User: A tryptophan sits in a loop beside a glutamate-bearing helix on my target, the divalent-cation tolerance protein CutA from a Euryarchaeota archaeon. How does my nanobody meet this site?

Target: MGNILWLLKTTLPDSWREFEVTSFAQTLVESGAACVQHHKVSSTYKWEGQVQSDTEWSLQVKVSDSNKQSVISKIEEEHPYDVPQIVIHECDASADYSEWVNSQ

Starting nanobody: QVQLQESGGGLVQAGGSLRLSCAASGSDLTFKGMGWYRQAPGKLRELVAAIIGGSIETYADSVKGRFTISRDNAKNTVYLQMNSLKAEDTAVYYCNAEHMKVRIATHYWGQGTQVTVSS

Here is the predicted structure of the unmutated complex.
């Protein structure tokens, strides 16, 4: 079964303008990501004992197994946080789309 | 204890150039965000230019094309090359370094360096 791709999820601070988010995404594509999508989200989380709620950029990264690690490393390198969100999903995808991702 | 030391300010005629430097010391932290803000008398402190994240640059619209930010990671130093200076660039320029753990930013500030553009 060769219809596998990887979906990485990370976030960026709301204070970044969309141009800066797109610049970050470009560095990931240059490191082997096939596609990077972004959108605003509302996040609720606990920080130092207090529940916080604010907005941030959510990024979704499609990448092949062979490029996955280089893209993860680029996220760590370029990310403004010491401990960035990097959530990794192994996904089944439609055959033609997974083939395109895996050829990148 | 983090310390930021600015240098390179001074008096310059309109159309001239200056280069500001800011060196960070007193911490093992690698700052992924470093840059420059400025404050003129009676005005709010405003962003001039910064390197955010690892390598991404941001500029205020008023300085695009005239100012260039750069950094030397080995020296933990950020530079601001200011060309084609105008009277409205007169301000105290503050170095800023930003450390973000998960989401919350801590900002470190220098004491500022005066830039005066005479016409």
């Amino acid at each position: 079964m060769g219809n596998i791709l990887w979906l990485l999820k990370t976030t960026l601070p709301d204070s970044w303008r969309e141009f800066e988010v797109t610049s970050f995404a470009q560095t990931l594509v240059e490191s082997g990501a096939a596609c990077v999508q972004h959108h605003k989200v509302s996040s609720t989380y606990k920080w130092e004992g207090q529940v916080q709620s604010d907005t941030e950029w959510s990024l979704q990264v499609k990448v092949s197994d062979s490029n996955k690690q280089s893209v993860i490393s680029k996220i760590e390198e370029e990310h403004p946080y010491d401990v960035p969100q990097i959530v990794i999903h192994e996904c089944d995808a439609s055959a033609d789309y997974s083939e395109w991702v895996n050829s990148q | 204890q983090v310390q930021l030391q600015e240098s390179g300010g001074g008096l310059v005629q309109a159309g001239g150039s200056l280069r500001l430097s800011c060196a960070a010391s007193g911490s093992d932290l690698t700052f992924k965000g470093m840059g420059w803000y400025r404050q003129a008398p009676g005005k709010l402190r405003e962003l001039v230019a910064a390197i955010i994240g690892g390598s991404i640059e941001t500029y205020a619209d008023s300085v695009k094309g005239r100012f260039t930010i750069s950094r030397d990671n080995a020296k933990n130093t950020v530079y601001l090359q200011m060309n084609s200076l105008k009277a409205e660039d007169t301000a105290v320029y503050y170095c800023n370094a930003e450390h973000m753990k998960v989401r919350i930013a801590t900002h470190y500030w220098g004491q500022g360096t005066q830039v005066t553009v005479s016409s």

Model: CDR2 lies against that tryptophan, Trp16, and the target's helices, while CDR3 reaches the target's Tyr81 loop and nearby strands. Numbering is sequential along each chain, not an antibody scheme. All structures and binding effects here come from a model's assessment of the interface, not from measurement.

User: What does K101I do? Lys101 makes backbone hydrogen bonds with target Asp82 and Val83.

Model: Predicted binding is about the same, so the starting design remains the parent sequence. Isoleucine keeps those bonds, suggesting that the main chain does the work here.

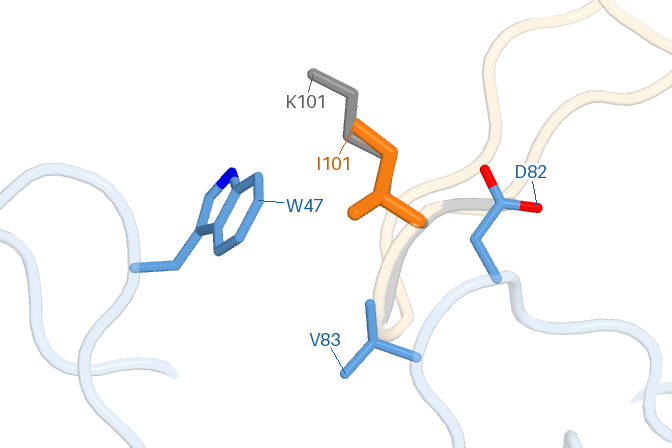
K101I near target Trp47, Asp82 and Val83, with the old side chain gray, the new one orange and target residues blue. These views use one predicted model apiece and draw its polar contacts as dashes; only those that persist from model to model count as bonds in the text.

User: What about I52Y, G54N and Y59Q? Ile52 rests on target Trp16 and Glu20, while the backbones of Gly54 and Tyr59 bond to target Glu78 and Arg17, respectively.

Model: The predicted effect is negative, and the swaps are dropped. Asn54 gains a hydrogen bond to target Glu77, but Tyr52 loses the Glu20 contact and Gln59 only grazes Arg17. Those losses may outweigh the gain.

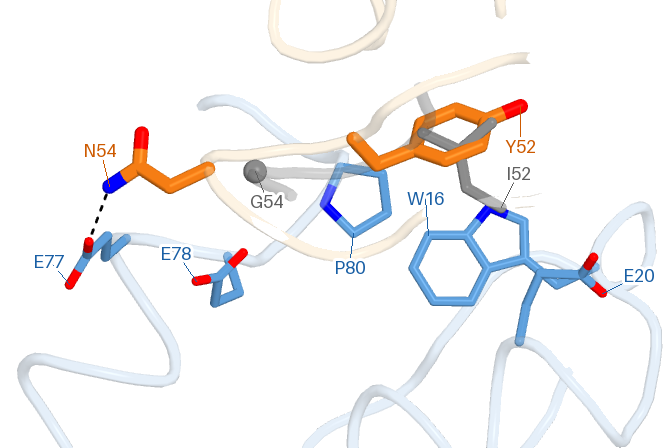
I52Y and G54N beside target Trp16, Glu20, Glu77 and Glu78.

User: And I56P, R103L and I104F? Ile56 nestles among target Trp16, Glu20, Ser23 and Phe24. Arg103 contacts target Tyr45 and Tyr81 and forms salt bridges with target Asp54 and Glu56. Ile104 touches target Trp47.

Model: Predicted binding is far weaker, and the design has no reliable placement. Proline may distort CDR2, and leucine cannot form salt bridges, but the swaps' effects cannot be separated.

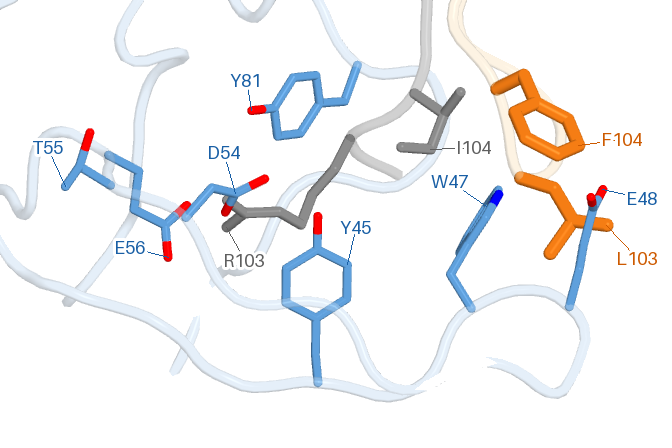
R103L and I104F laid onto the parent's pose, near target Tyr45, Trp47, Asp54 and Glu56.

User: Suppose I52K alone replaces the isoleucine against target Trp16 and Glu20?

Model: Predicted binding is stronger, and this becomes the parent sequence. Lysine keeps both contacts and adds a salt bridge to Glu20, which probably outweighs the loss of binder Tyr59's bond to target Arg17.

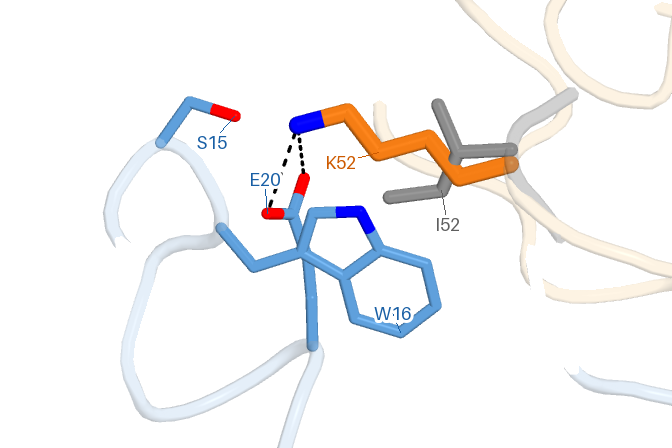
I52K beside target Trp16 and Glu20.

User: How does S55R fare? Ser55 hydrogen-bonds to target Glu78 through both backbone and side chain.

Model: It weakens predicted binding, so serine stays. Arginine lies against Glu78 and keeps the backbone bond, but forms no salt bridge. The short hydroxyl seems better placed to meet that carboxylate.

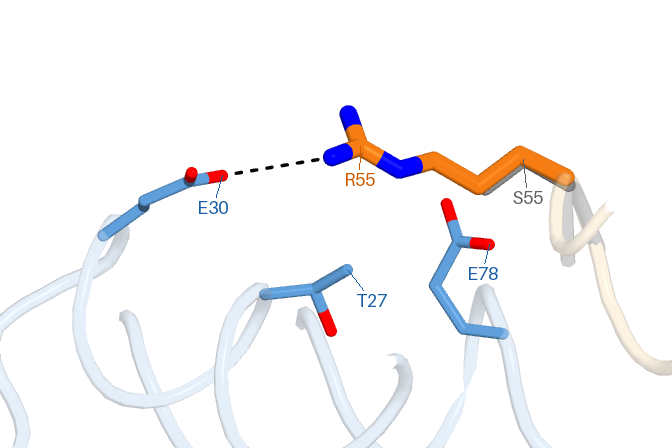
S55R near target Thr27, Glu30 and Glu78.

User: What about K32N, G54E and I56E? In CDR1, Lys32 bonds to the target backbone at Glu76 and His79 and touches Pro80. Gly54 sits by target Glu78, and Ile56 against target Trp16 and Phe24.

Model: The predicted effect is strongly negative, with no dependable pose, and the parent stands. Added carboxylates plausibly repel this acidic surface, and asparagine may be too short to replace the lysine.

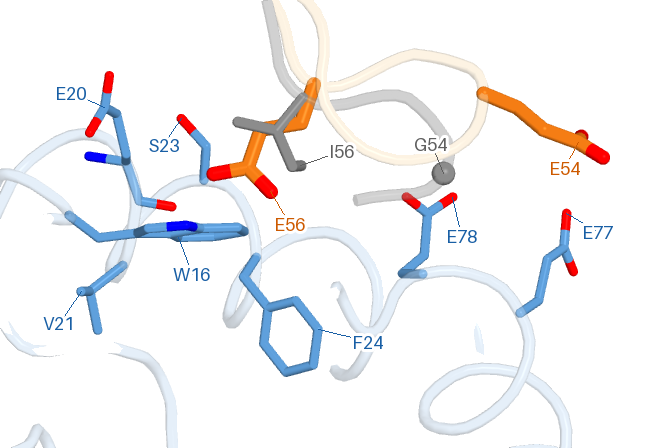
I56E and G54E laid onto the parent's pose, near target Trp16, Glu20, Phe24 and Glu78.

User: And M100R? Met100 leans on target Pro13 and Tyr81 and shares a backbone bond with target Asp82.

Model: Much weaker binding is predicted, so this design is set aside. Arginine keeps those contacts, but hydrogen bonds disappear from binder Lys32 to target His79 and from binder His99 to target Asp82. It may unsettle its neighbors.

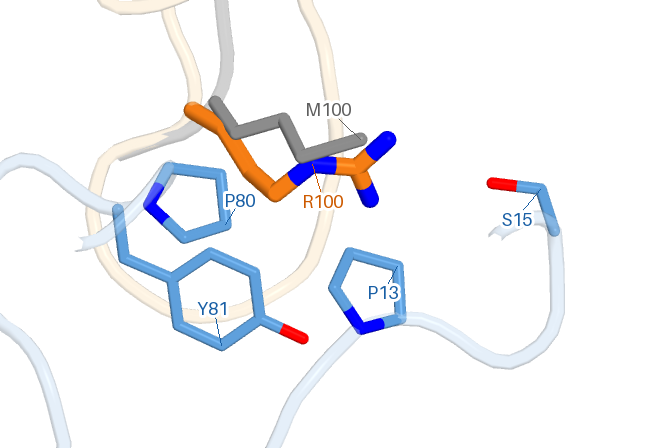
M100R beside target Pro13, Pro80 and Tyr81.

User: What if M100R comes with K52L and E57I? Met100 contacts target Pro13 and Tyr81, Lys52 pairs with target Glu20, and Glu57 has no lasting target contact.

Model: Together they have a positive predicted effect, and all three enter the parent sequence. Leu52 covers target Trp16 and Glu20 without the salt bridge, Arg100 keeps methionine's contacts, and Ile57 finds no steady partner. Binder Lys32 gains a bond to the backbone of target Tyr81, and Ile104 reaches target Tyr45.

Removing Glu57's charge may help against an acidic target, but no single swap earns the credit. Arginine's effect at position 100 apparently depends on context.

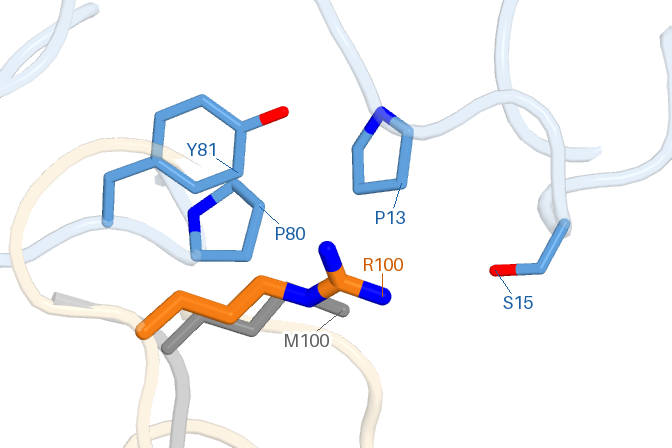
M100R in this combination, near target Pro13, Ser15 and Tyr81.

User: How about S55V, Y59D and R103K? Ser55 bonds to target Glu78, Tyr59 brushes target Arg17, and Arg103 bridges target Asp54 and Glu56.

Model: Predicted binding is far weaker than the new parent's, and the pose is uncertain. Valine lacks the hydroxyl, and lysine may not span both acids as arginine does.

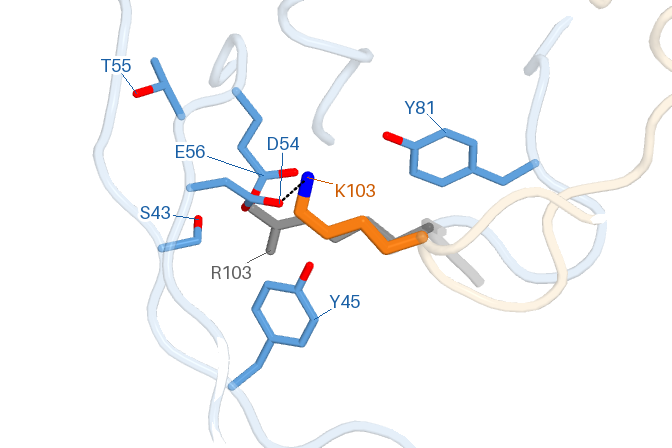
R103K among target Tyr45, Asp54, Glu56 and Tyr81.

User: And G54V, S55T and R103N? Gly54 skims target Glu77 and Glu78, Ser55 holds Glu78, and Arg103 has its salt bridges.

Model: This design has a large negative predicted effect. Val54 contacts Glu78, Thr55 preserves serine's bonds, and Asn103 bonds to target Tyr81. The salt bridges vanish, however, which is the likeliest cause.

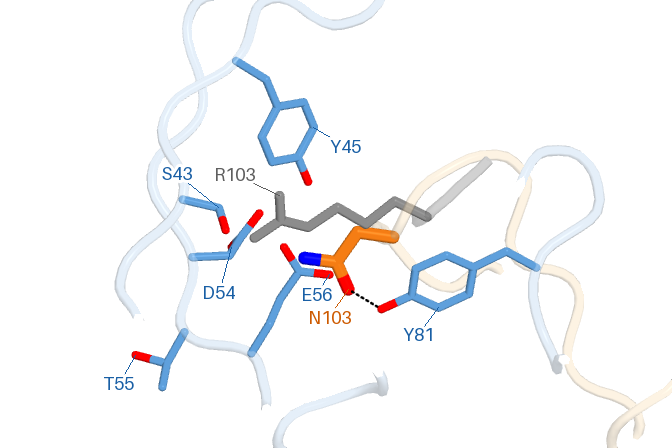
R103N among target Tyr45, Asp54, Glu56 and Tyr81.

User: What happens with S55D, R100W and R103N? The old residues meet target Glu78, Pro13 and Tyr81, and the Asp54 and Glu56 pair, respectively.

Model: Binding is predicted to be much weaker, with no trustworthy pose. Asp55 may repel Glu78, tryptophan may crowd its site, and asparagine offers the acids no charge.

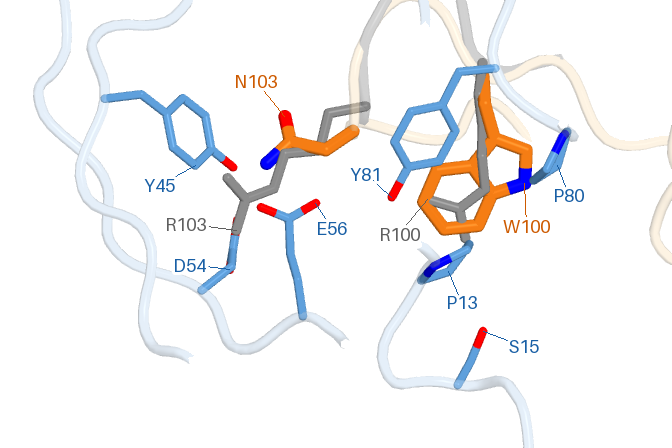
R103N and R100W near target Pro13, Asp54, Glu56 and Tyr81.

User: Consider L52I, T58S and R100M. Leu52 touches target Trp16 and Glu20, Thr58 bonds to target Arg17 and Glu20, and Arg100 rests on target Pro13 and Tyr81.

Model: The predicted effect is strongly negative, so the parent sequence holds. All three positions keep their contacts, although binder Arg103 loses its packing against target Glu56. The contacts do not explain so large a drop.

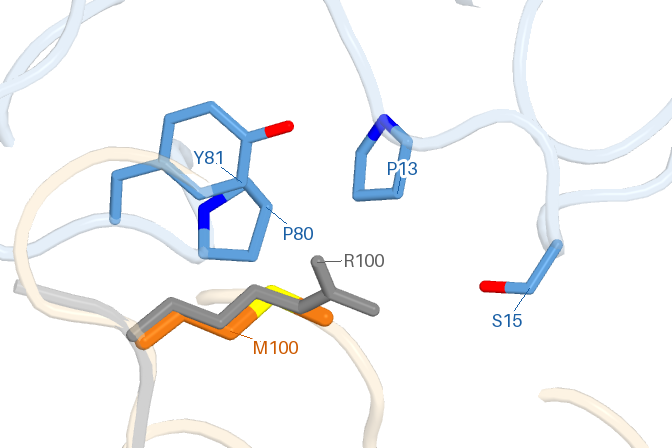
R100M beside target Pro13, Pro80 and Tyr81.

User: What of L52I, Y59K and R100K, where the parent meets target Trp16 and Glu20, grazes Arg17, and touches Pro13 and Tyr81?

Model: Far weaker binding is predicted, and the design cannot be placed reliably. Lys59 might repel target Arg17, but the cause is unresolved.

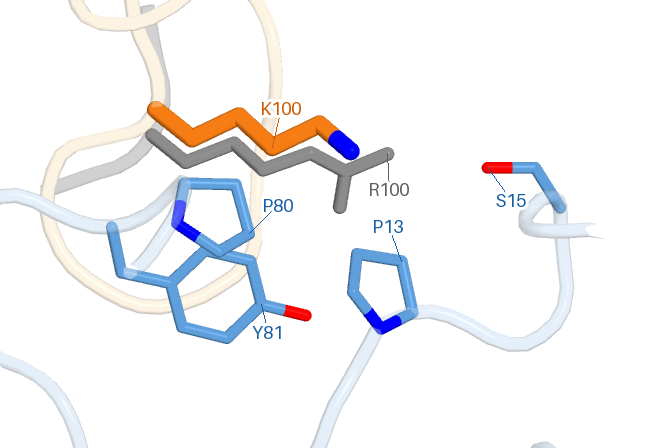
R100K beside target Pro13, Pro80 and Tyr81.

User: And L52D, S55Y and Y59W? Leu52 covers target Trp16 and Glu20, Ser55 bonds to target Glu78, and Tyr59 lies near target Arg17.

Model: Predicted binding falls sharply, leaving no convincing pose. Aspartate probably repels Glu20, while tyrosine may be too long to reproduce serine's bond.

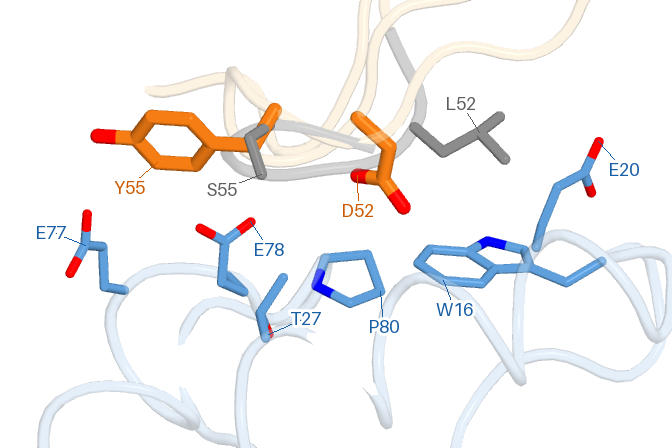
L52D and S55Y laid onto the parent's pose, near target Trp16, Glu20 and Glu78.

User: How do G53H, G54R and R103H fare? Both glycines lightly touch the target around Glu78, and Arg103 pairs with target Asp54 and Glu56.

Model: Their predicted effect is very negative, and the placement is unclear. Bulky side chains may strain the glycine turn, and histidine is shorter than arginine and mostly neutral.

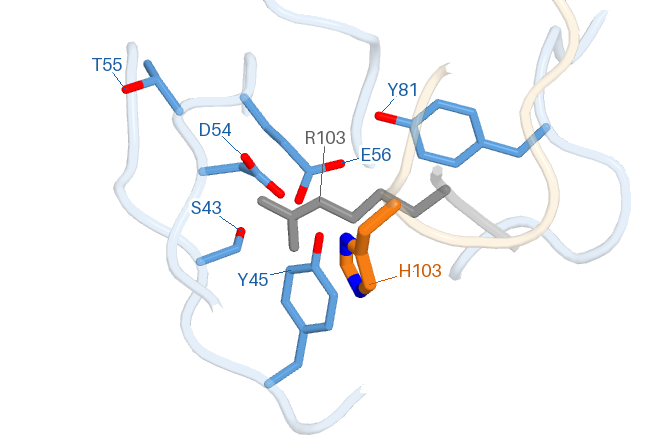
R103H among target Tyr45, Asp54, Glu56 and Tyr81.

User: What about S55F, R100D and R103H? These replace the partners of target Glu78, of Pro13 and Tyr81, and of Asp54 and Glu56.

Model: Predicted binding is much weaker, without a credible pose. Losing a hydroxyl and two positive charges while adding an acid probably suits this acidic site poorly.

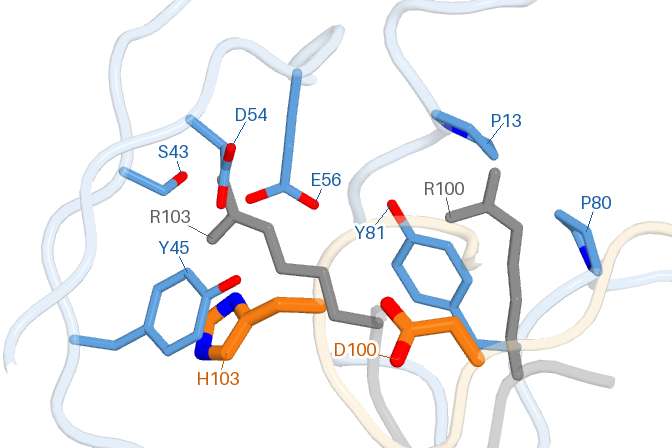
R103H and R100D near target Pro13, Asp54, Glu56 and Tyr81.

User: And V102M? Val102 makes only glancing contact with target Trp47, Tyr81 and Val83.

Model: The predicted effect is roughly neutral, so valine stays. Methionine settles against Val83, but that contact seems to add little.

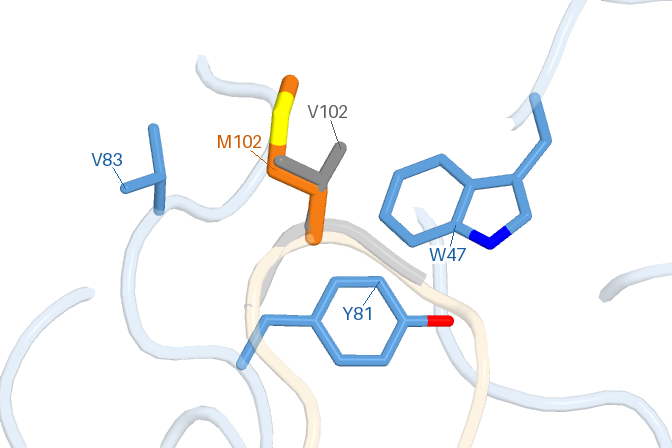
V102M near target Trp47, Tyr81 and Val83.

User: Which design comes out best, and what does this target want?

Model: It carries I52L, E57I and M100R relative to the start. Its predicted binding is far stronger than the starting design's, with moderate confidence in the modelled interface.

Best design: QVQLQESGGGLVQAGGSLRLSCAASGSDLTFKGMGWYRQAPGKLRELVAAILGGSIITYADSVKGRFTISRDNAKNTVYLQMNSLKAEDTAVYYCNAEHRKVRIATHYWGQGTQVTVSS

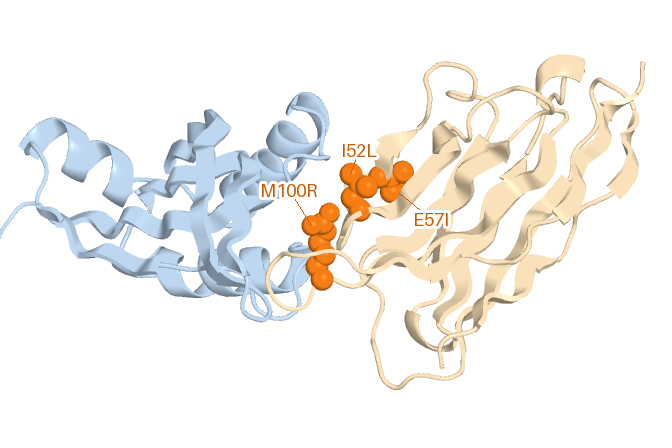
The whole complex, with the target pale blue, the binder pale orange and side chains that differ from the start as orange spheres.

In CDR2, the predictions favor leucine or lysine at position 52 against target Trp16 and Glu20, with hydrophobic Ile56 alongside. Small hydroxyl residues, Ser55 and Thr58, supply hydrogen bonds to target Glu78 and to Arg17 and Glu20. From CDR1, Lys32 reaches the target backbone.

In CDR3, binder His99 and the backbones of positions 100 and 101 hold the target's Asp82 loop, while Ile104 lies against target Tyr45 and Trp47. Arg100 is favored only in the company of Leu52 and Ile57. Arginine appears preferred at 103 for pairing with target Asp54 and Glu56, though it is never swapped alone.

The predictions disfavor bulk at position 55, and designs that remove Arg103 or turn new CDR2 acids toward the target's glutamates.